# Fitting a minibinder to a MarR-type domain

The binder covers a patch of strands and loops, flanked by helices, on an HTH marR-type domain-containing protein. This surface mixes nonpolar side chains, exposed backbone and charged groups, and the 92-residue minibinder meets it with two helices and their connecting loop. All structures and binding outcomes here are computed, not measured.

Target sequence: MKDGHLLAHHIRLLNGRIFQKLLSQDPEALYRGEQGKILAVLWNSETGCATATDIALATGLANNTLTTMIKKLEEQKLVIVSPCGKDKRKKYLVLTELGKSQKEVGHRVSQKLDTIFYKGFSEEEIHQFEGFQERILANLKEKGNEV

Starting binder: SQKLIDEGHDVAIITVPVFHNNSKVYSLAVDFLLALKDAEAGKYDLKKLISLLRLIASHAKEALKAAKGGKKEAFRDAIAEVEKLLKKFEAQ

Co-folded model of the target and the binder:
């Protein structure tokens, strides 16, 4: 009955697995898995760049995980890491043209996932459901800021 | 020198956001960043760095002619920073 947070966990796991499968089937896809979280921050940036700190805050990824994933993205030539000359502890990620091209791939895969996720839902049902999810997200963010 | 490479990164951090929506200038700025990374790895190519900065300035000046309103000032400021850095590299 009140299993909503367990259901949300299972939905997240299946969404991730199905997204990864759809992404792996796309012949233009150059990234995999959680790398998409980092790229999405950069794709949604109005400048095509962001600090590593901003990415950590936006994604919730642990610093060691983020460092490993950024190195892989740089090896794949999807991003460039530029140190700040005045403060070498600050690192900026700059999206390459190849990294920019992957935005359309991610969008295309997300659209396929949406048709699976919302199969049989009306537009009104989708709107109501996402409204409830936004309320839950606000509650969790408020508590997270306290802890 | 490492001081010039550091200044290159600082200029790129300031200028890349300005040029983000101009595909040609942005691509040249990314190429310049890649050339800076190569220089840090021991593949210093002064002629390439100078050539890229000249191309950035040239294409940014063309983009300035099409820029509207307040974006013109940002383009001028970014071009000035690029040209200032270019002179430092040319003095090497």

Each trial makes one or two swaps in the baseline, the best binder so far.

## The strand surface and neighbouring loops

Trial 1. Do p.Asp6Asn and p.Val30Thr undermine what the baseline already does well?

Prediction: No, they build on it, and both carry forward. In the binder's first helix, Asn6 replaces a salt bridge to target Lys88 with a hydrogen bond. In the second, Thr30, similar to valine in shape but more polar, stays against target Ile80 and leaves Thr96. This trial cannot separate their effects.

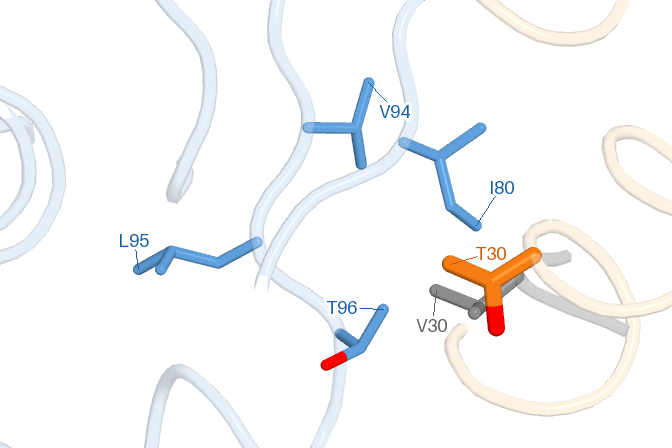
The p.Val30Thr swap, old side chain gray and new orange, with target Ile80 and Thr96 in blue. Each close-up shows one of several predicted models, with close polar atoms joined by dashes; only those that persist from model to model count as bonds in the text.

Trial 2. How does p.Tyr26Phe with p.Thr30Ile compare with the baseline in affinity?

Prediction: It falls far short, with no reliable placement on the target. The second helix loses two hydroxyls, including the one that probably bonds to target Leu95's backbone. Either swap could be responsible.

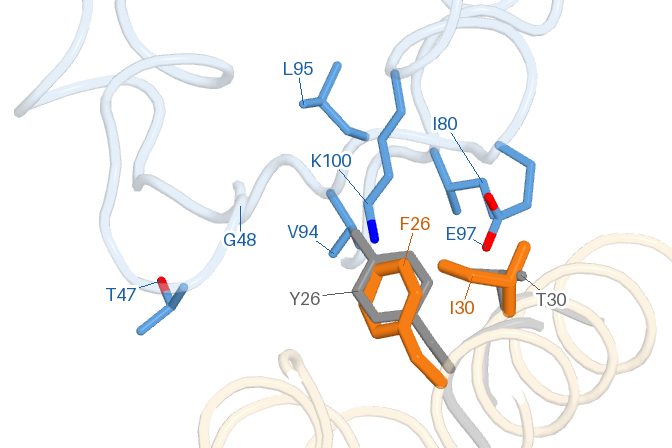
The p.Tyr26Phe and p.Thr30Ile swaps, with target Ile80, Leu95 and Lys100.

Trial 3. Does p.His9Phe make the binder stickier?

Prediction: Yes, stickier, and Phe9 joins the baseline. This first-helix residue gives up a hydrogen bond to target Ser82 but still rests on Pro83, while binder Leu33 now reaches that serine. A nonpolar ring plausibly suits the proline better.

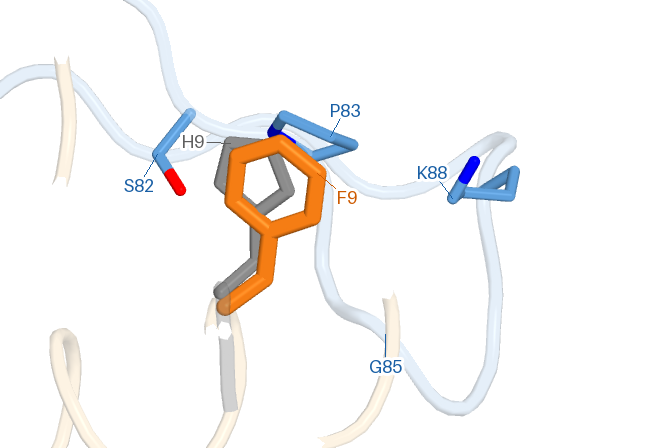
The p.His9Phe swap, with target Ser82 and Pro83.

Trial 4. Do p.Pro17His and p.Thr30Tyr leave binding unchanged?

Prediction: No, binding goes down. Binder His17 still touches target Thr47, and binder Tyr30 reaches target Glu97 as well as Ile80. However, contacts with target Cys49, Val94 and Lys100 disappear elsewhere, suggesting that the pair shifts the fit.

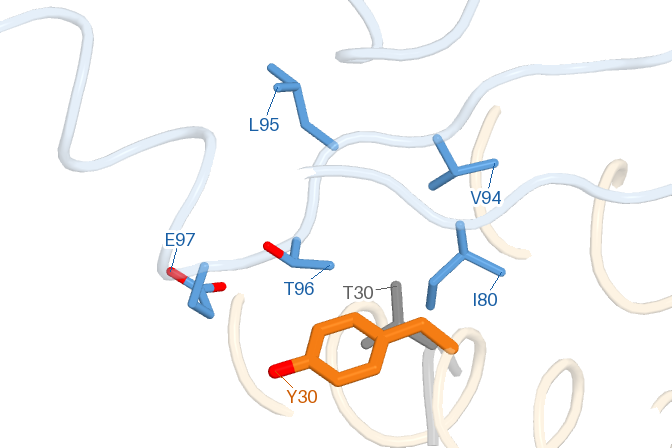
The p.Thr30Tyr swap, with target Ile80 and Glu97.

Trial 5. Does the p.Asn6Asp variant lose or gain affinity?

Prediction: Neither appreciably, so Asn6 stays. The salt bridge to target Lys88 returns, apparently worth about as much as the hydrogen bond. This points indirectly to binder Thr30 as the source of the first trial's gain.

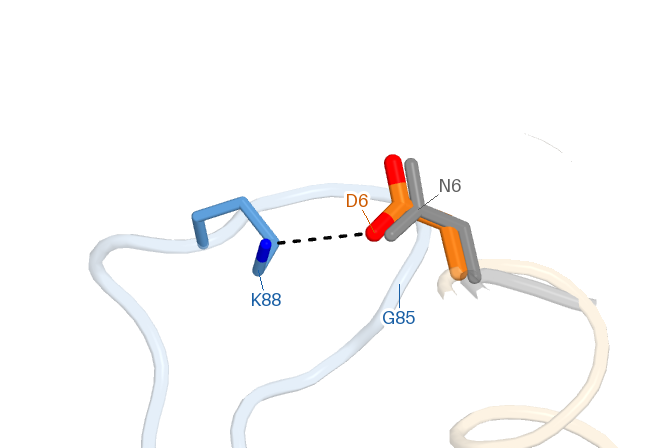
The p.Asn6Asp swap, with target Gly85 and Lys88.

Trial 6. Does p.Tyr26Thr make a better or a worse binder?

Prediction: A worse binder. Tyrosine bonds to target Leu95's backbone and lies against Lys100, whereas threonine bonds to target Glu97. The shorter side chain probably cannot reach the original partners.

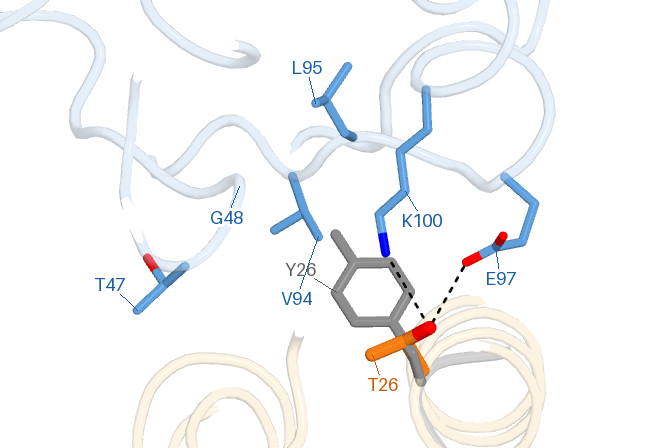
The p.Tyr26Thr swap, with target Leu95, Glu97 and Lys100.

Trial 7. Do p.Asn6Asp and p.Leu34Glu undermine the baseline's hold?

Prediction: Yes, they undermine it. Binder Asp6 again pairs with target Lys88, which made little difference alone, so suspicion falls on binder Glu34. Like leucine, it touches target Ile80, but a charge is probably costly against that nonpolar side chain.

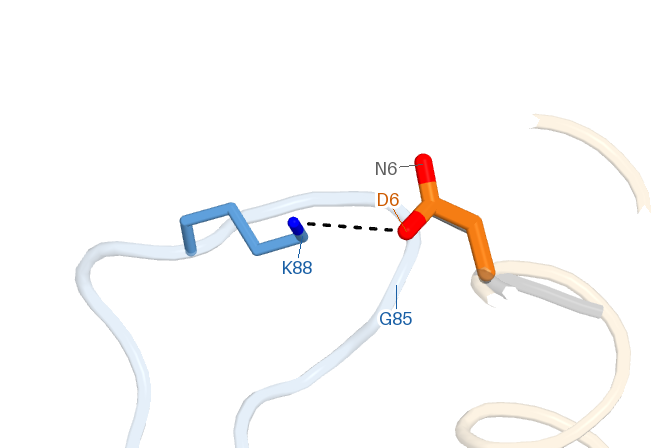
The p.Asn6Asp swap, with target Gly85 and Lys88.

Trial 8. How does p.Thr30Glu measure up to the baseline in affinity?

Prediction: It falls far short, and no convincing complex emerges. Threonine sits against target Ile80, where a longer, charged replacement may struggle to stay hydrated.

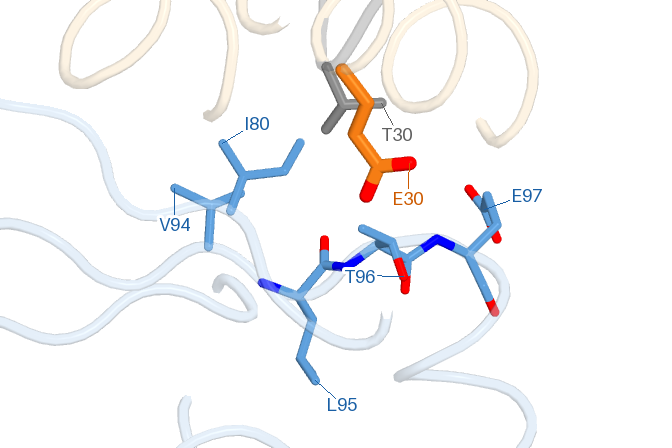
The p.Thr30Glu variant laid onto the earlier pose, with target Ile80 and Glu97.

Trial 9. Do p.Phe9Trp and p.Tyr26His make the binder stickier?

Prediction: No, less sticky. Binder Trp9 touches target Ser82 as well as Pro83. Binder His26 keeps the bond to target Leu95 but trades Lys100 for Thr96 and Glu97. Meanwhile, binder Asn6 and Asp10 lose hold of target Gly85, which may outweigh the additions, though neither swap can be singled out.

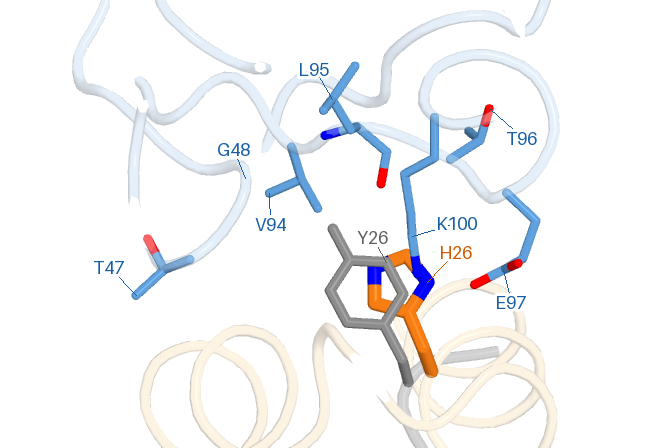
The p.Tyr26His swap, with target Leu95, Thr96, Glu97 and Lys100.

## Along the first helix

Trial 10. Does p.Pro17Gln leave binding unchanged?

Prediction: No, binding goes up, and Gln17 enters the baseline. It keeps target Thr47 and takes over the contact with target Cys49 from binder Val16, while binder Ile13 gains target Ser82. Longer reach may help, as may removing a proline from the helix.

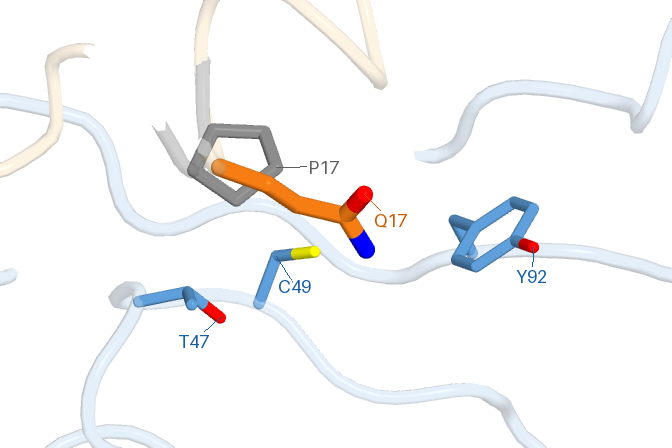
The p.Pro17Gln swap, with target Thr47 and Cys49.

Trial 11. Does the p.Phe9Tyr variant lose or gain affinity?

Prediction: No real gain or loss, so Phe9 remains. Either ring rests on target Pro83, and the added hydroxyl finds no steady partner on the target.

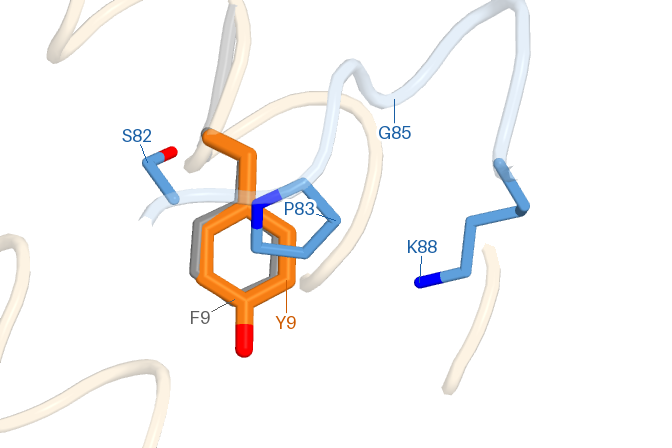
The p.Phe9Tyr swap, with target Pro83.

Trial 12. Do p.Val16Glu and p.Thr30Leu make a better or a worse binder?

Prediction: A far worse one, without a dependable bound arrangement. In the baseline, these positions meet target Val94 and Ile80, respectively. Charge beside the valine or crowding beside the isoleucine could explain the result.

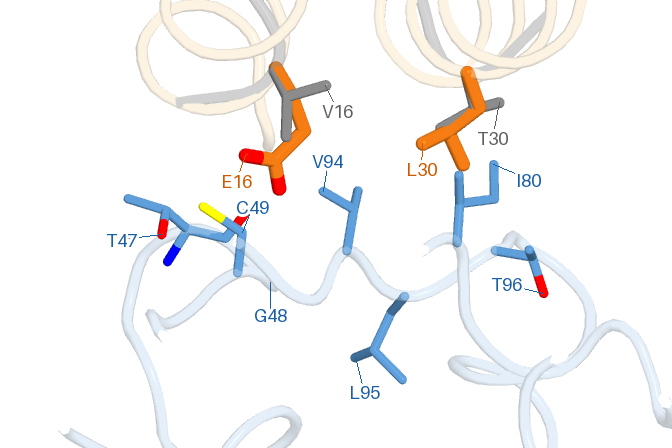
The p.Val16Glu and p.Thr30Leu variant laid onto the earlier pose, with target Ile80 and Val94.

## Where the helices meet the strands

Trial 13. Does p.Lys37Trp undermine what the baseline does well?

Prediction: Yes, it undermines it. This second-helix position still bonds to target Val81's backbone and now leans on Val81 and Pro83. It loses target Ile80 and the salt bridge to Glu74, suggesting that extra bulk cannot replace lysine's charge.

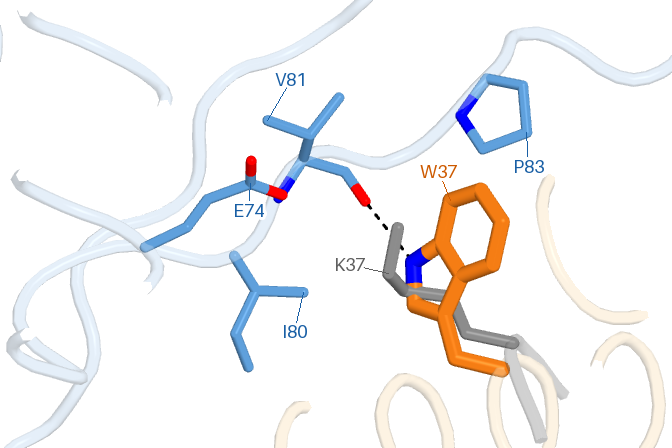
The p.Lys37Trp swap, with target Glu74, Val81 and Pro83.

Trial 14. How does p.Leu33Phe compare with the baseline in affinity?

Prediction: It falls short. Both side chains touch target Ile80, Ser82 and Val94, but the ring may push its neighbours away: binder Ile13 loses target Ser82, and binder Lys37 loses target Ile80.

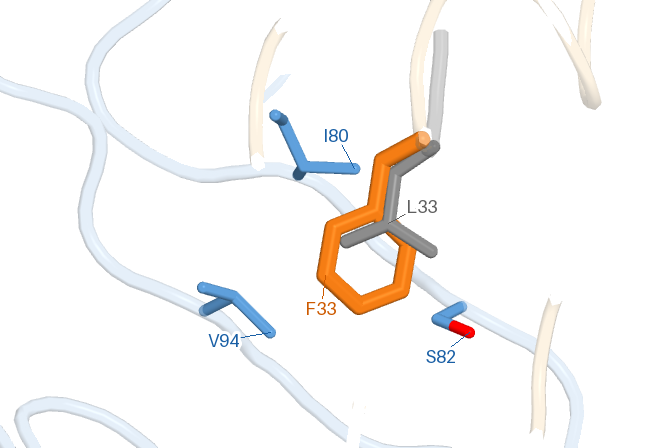
The p.Leu33Phe swap, with target Ile80, Ser82 and Val94.

Trial 15. Do p.Ile13Val and p.Glu40Asn make the binder stickier?

Prediction: No, about equally sticky, and neither is kept. The binder's shorter Val13 retains target Tyr92 but loses Ser82. In the second helix, Asn40 gives up a salt bridge to target Lys88. Neither lost contact appears essential.

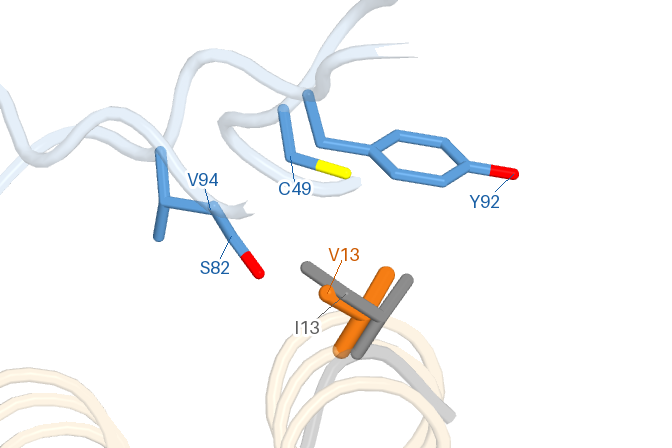
The p.Ile13Val swap, with target Ser82 and Tyr92.

Trial 16. Do p.Ile13Val and p.Leu33Tyr leave binding unchanged?

Prediction: No, binding drops sharply, leaving the binder's placement uncertain. Since binder Val13 was tolerated in the previous pairing, Tyr33 is the likelier cause, perhaps too bulky for leucine's place against target Ile80, Ser82 and Val94.

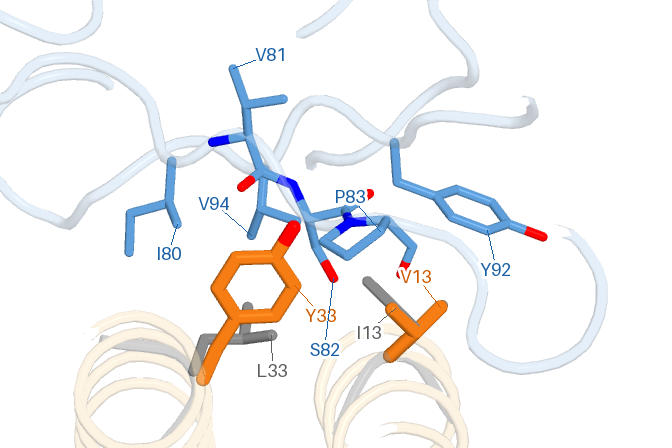
The p.Leu33Tyr and p.Ile13Val variant laid onto the earlier pose, with target Ile80, Ser82 and Tyr92.

Trial 17. Does the p.Leu33Trp variant lose or gain affinity?

Prediction: It loses a great deal. Tryptophan keeps leucine's partners and adds a hydrogen bond to target Ser82, but binder Asn6, Asp10 and Lys37 lose contacts with target Gly85, Lys86 and Ile80, respectively. The large ring seems to disturb both helices' fit.

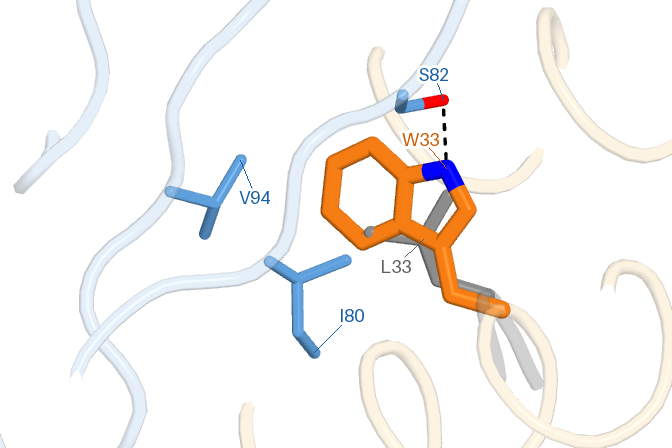
The p.Leu33Trp swap, with target Ile80, Ser82 and Val94.

Trial 18. Does p.Leu34Tyr make a better or a worse binder?

Prediction: Neither; it stays comparable, and Leu34 remains. Tyrosine likewise touches target Ile80, although binder Leu33 slips off target Ser82. This position apparently accepts a ring more readily than a negative charge.

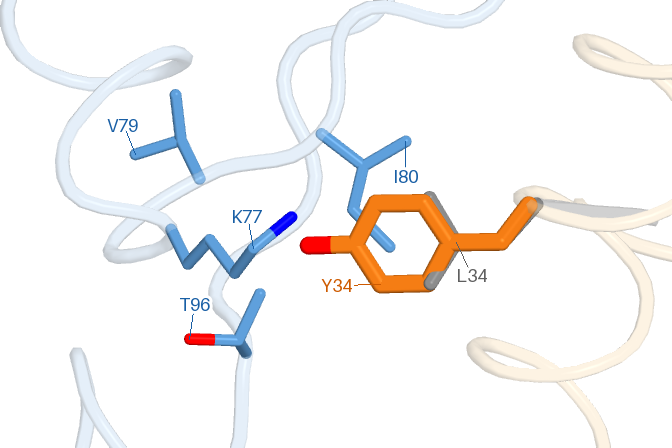
The p.Leu34Tyr swap, with target Ile80.

## The whole interface

The best design carries p.Asp6Asn, p.His9Phe, p.Pro17Gln and p.Val30Thr. Its interface is confidently modelled, and its predicted binding ranks far above that of the start.

Final binder: SQKLINEGFDVAIITVQVFHNNSKVYSLATDFLLALKDAEAGKYDLKKLISLLRLIASHAKEALKAAKGGKKEAFRDAIAEVEKLLKKFEAQ

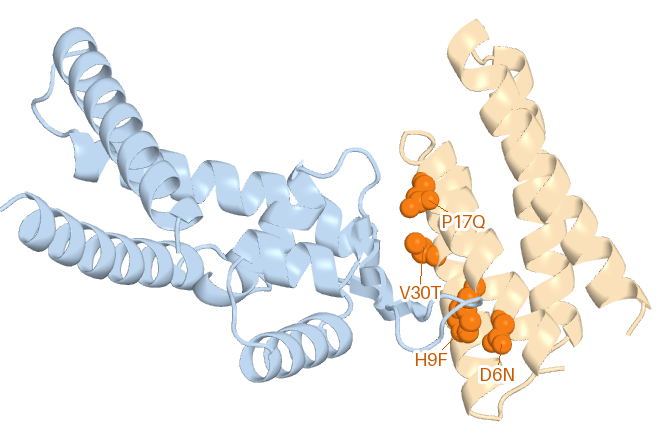
The final complex, target pale blue and binder pale orange, with side chains that differ from the start as orange spheres.

On the binder's second helix, the predictions favor Thr30, Leu33 and an uncharged Leu34 or Tyr34 around target Ile80. On either side, binder Tyr26 reaches target Leu95's backbone, and the binder's positive Lys37 pairs with target Glu74.

On the first helix, they favor Phe9 or Tyr9 over target Pro83, and a flexible Gln17 beside target Thr47 and Cys49. Binder Asp10 and the loop residue His20 bond to the backbone of the target's loops, though neither was varied. Binder positions 6, 13 and 40 tolerate the modest swaps tried.

The predictions argue against glutamate at binder positions 30 and 34, aromatic rings at 33, threonine at 26 and tryptophan at 37. A new contact is of little use when it disturbs the fit around it.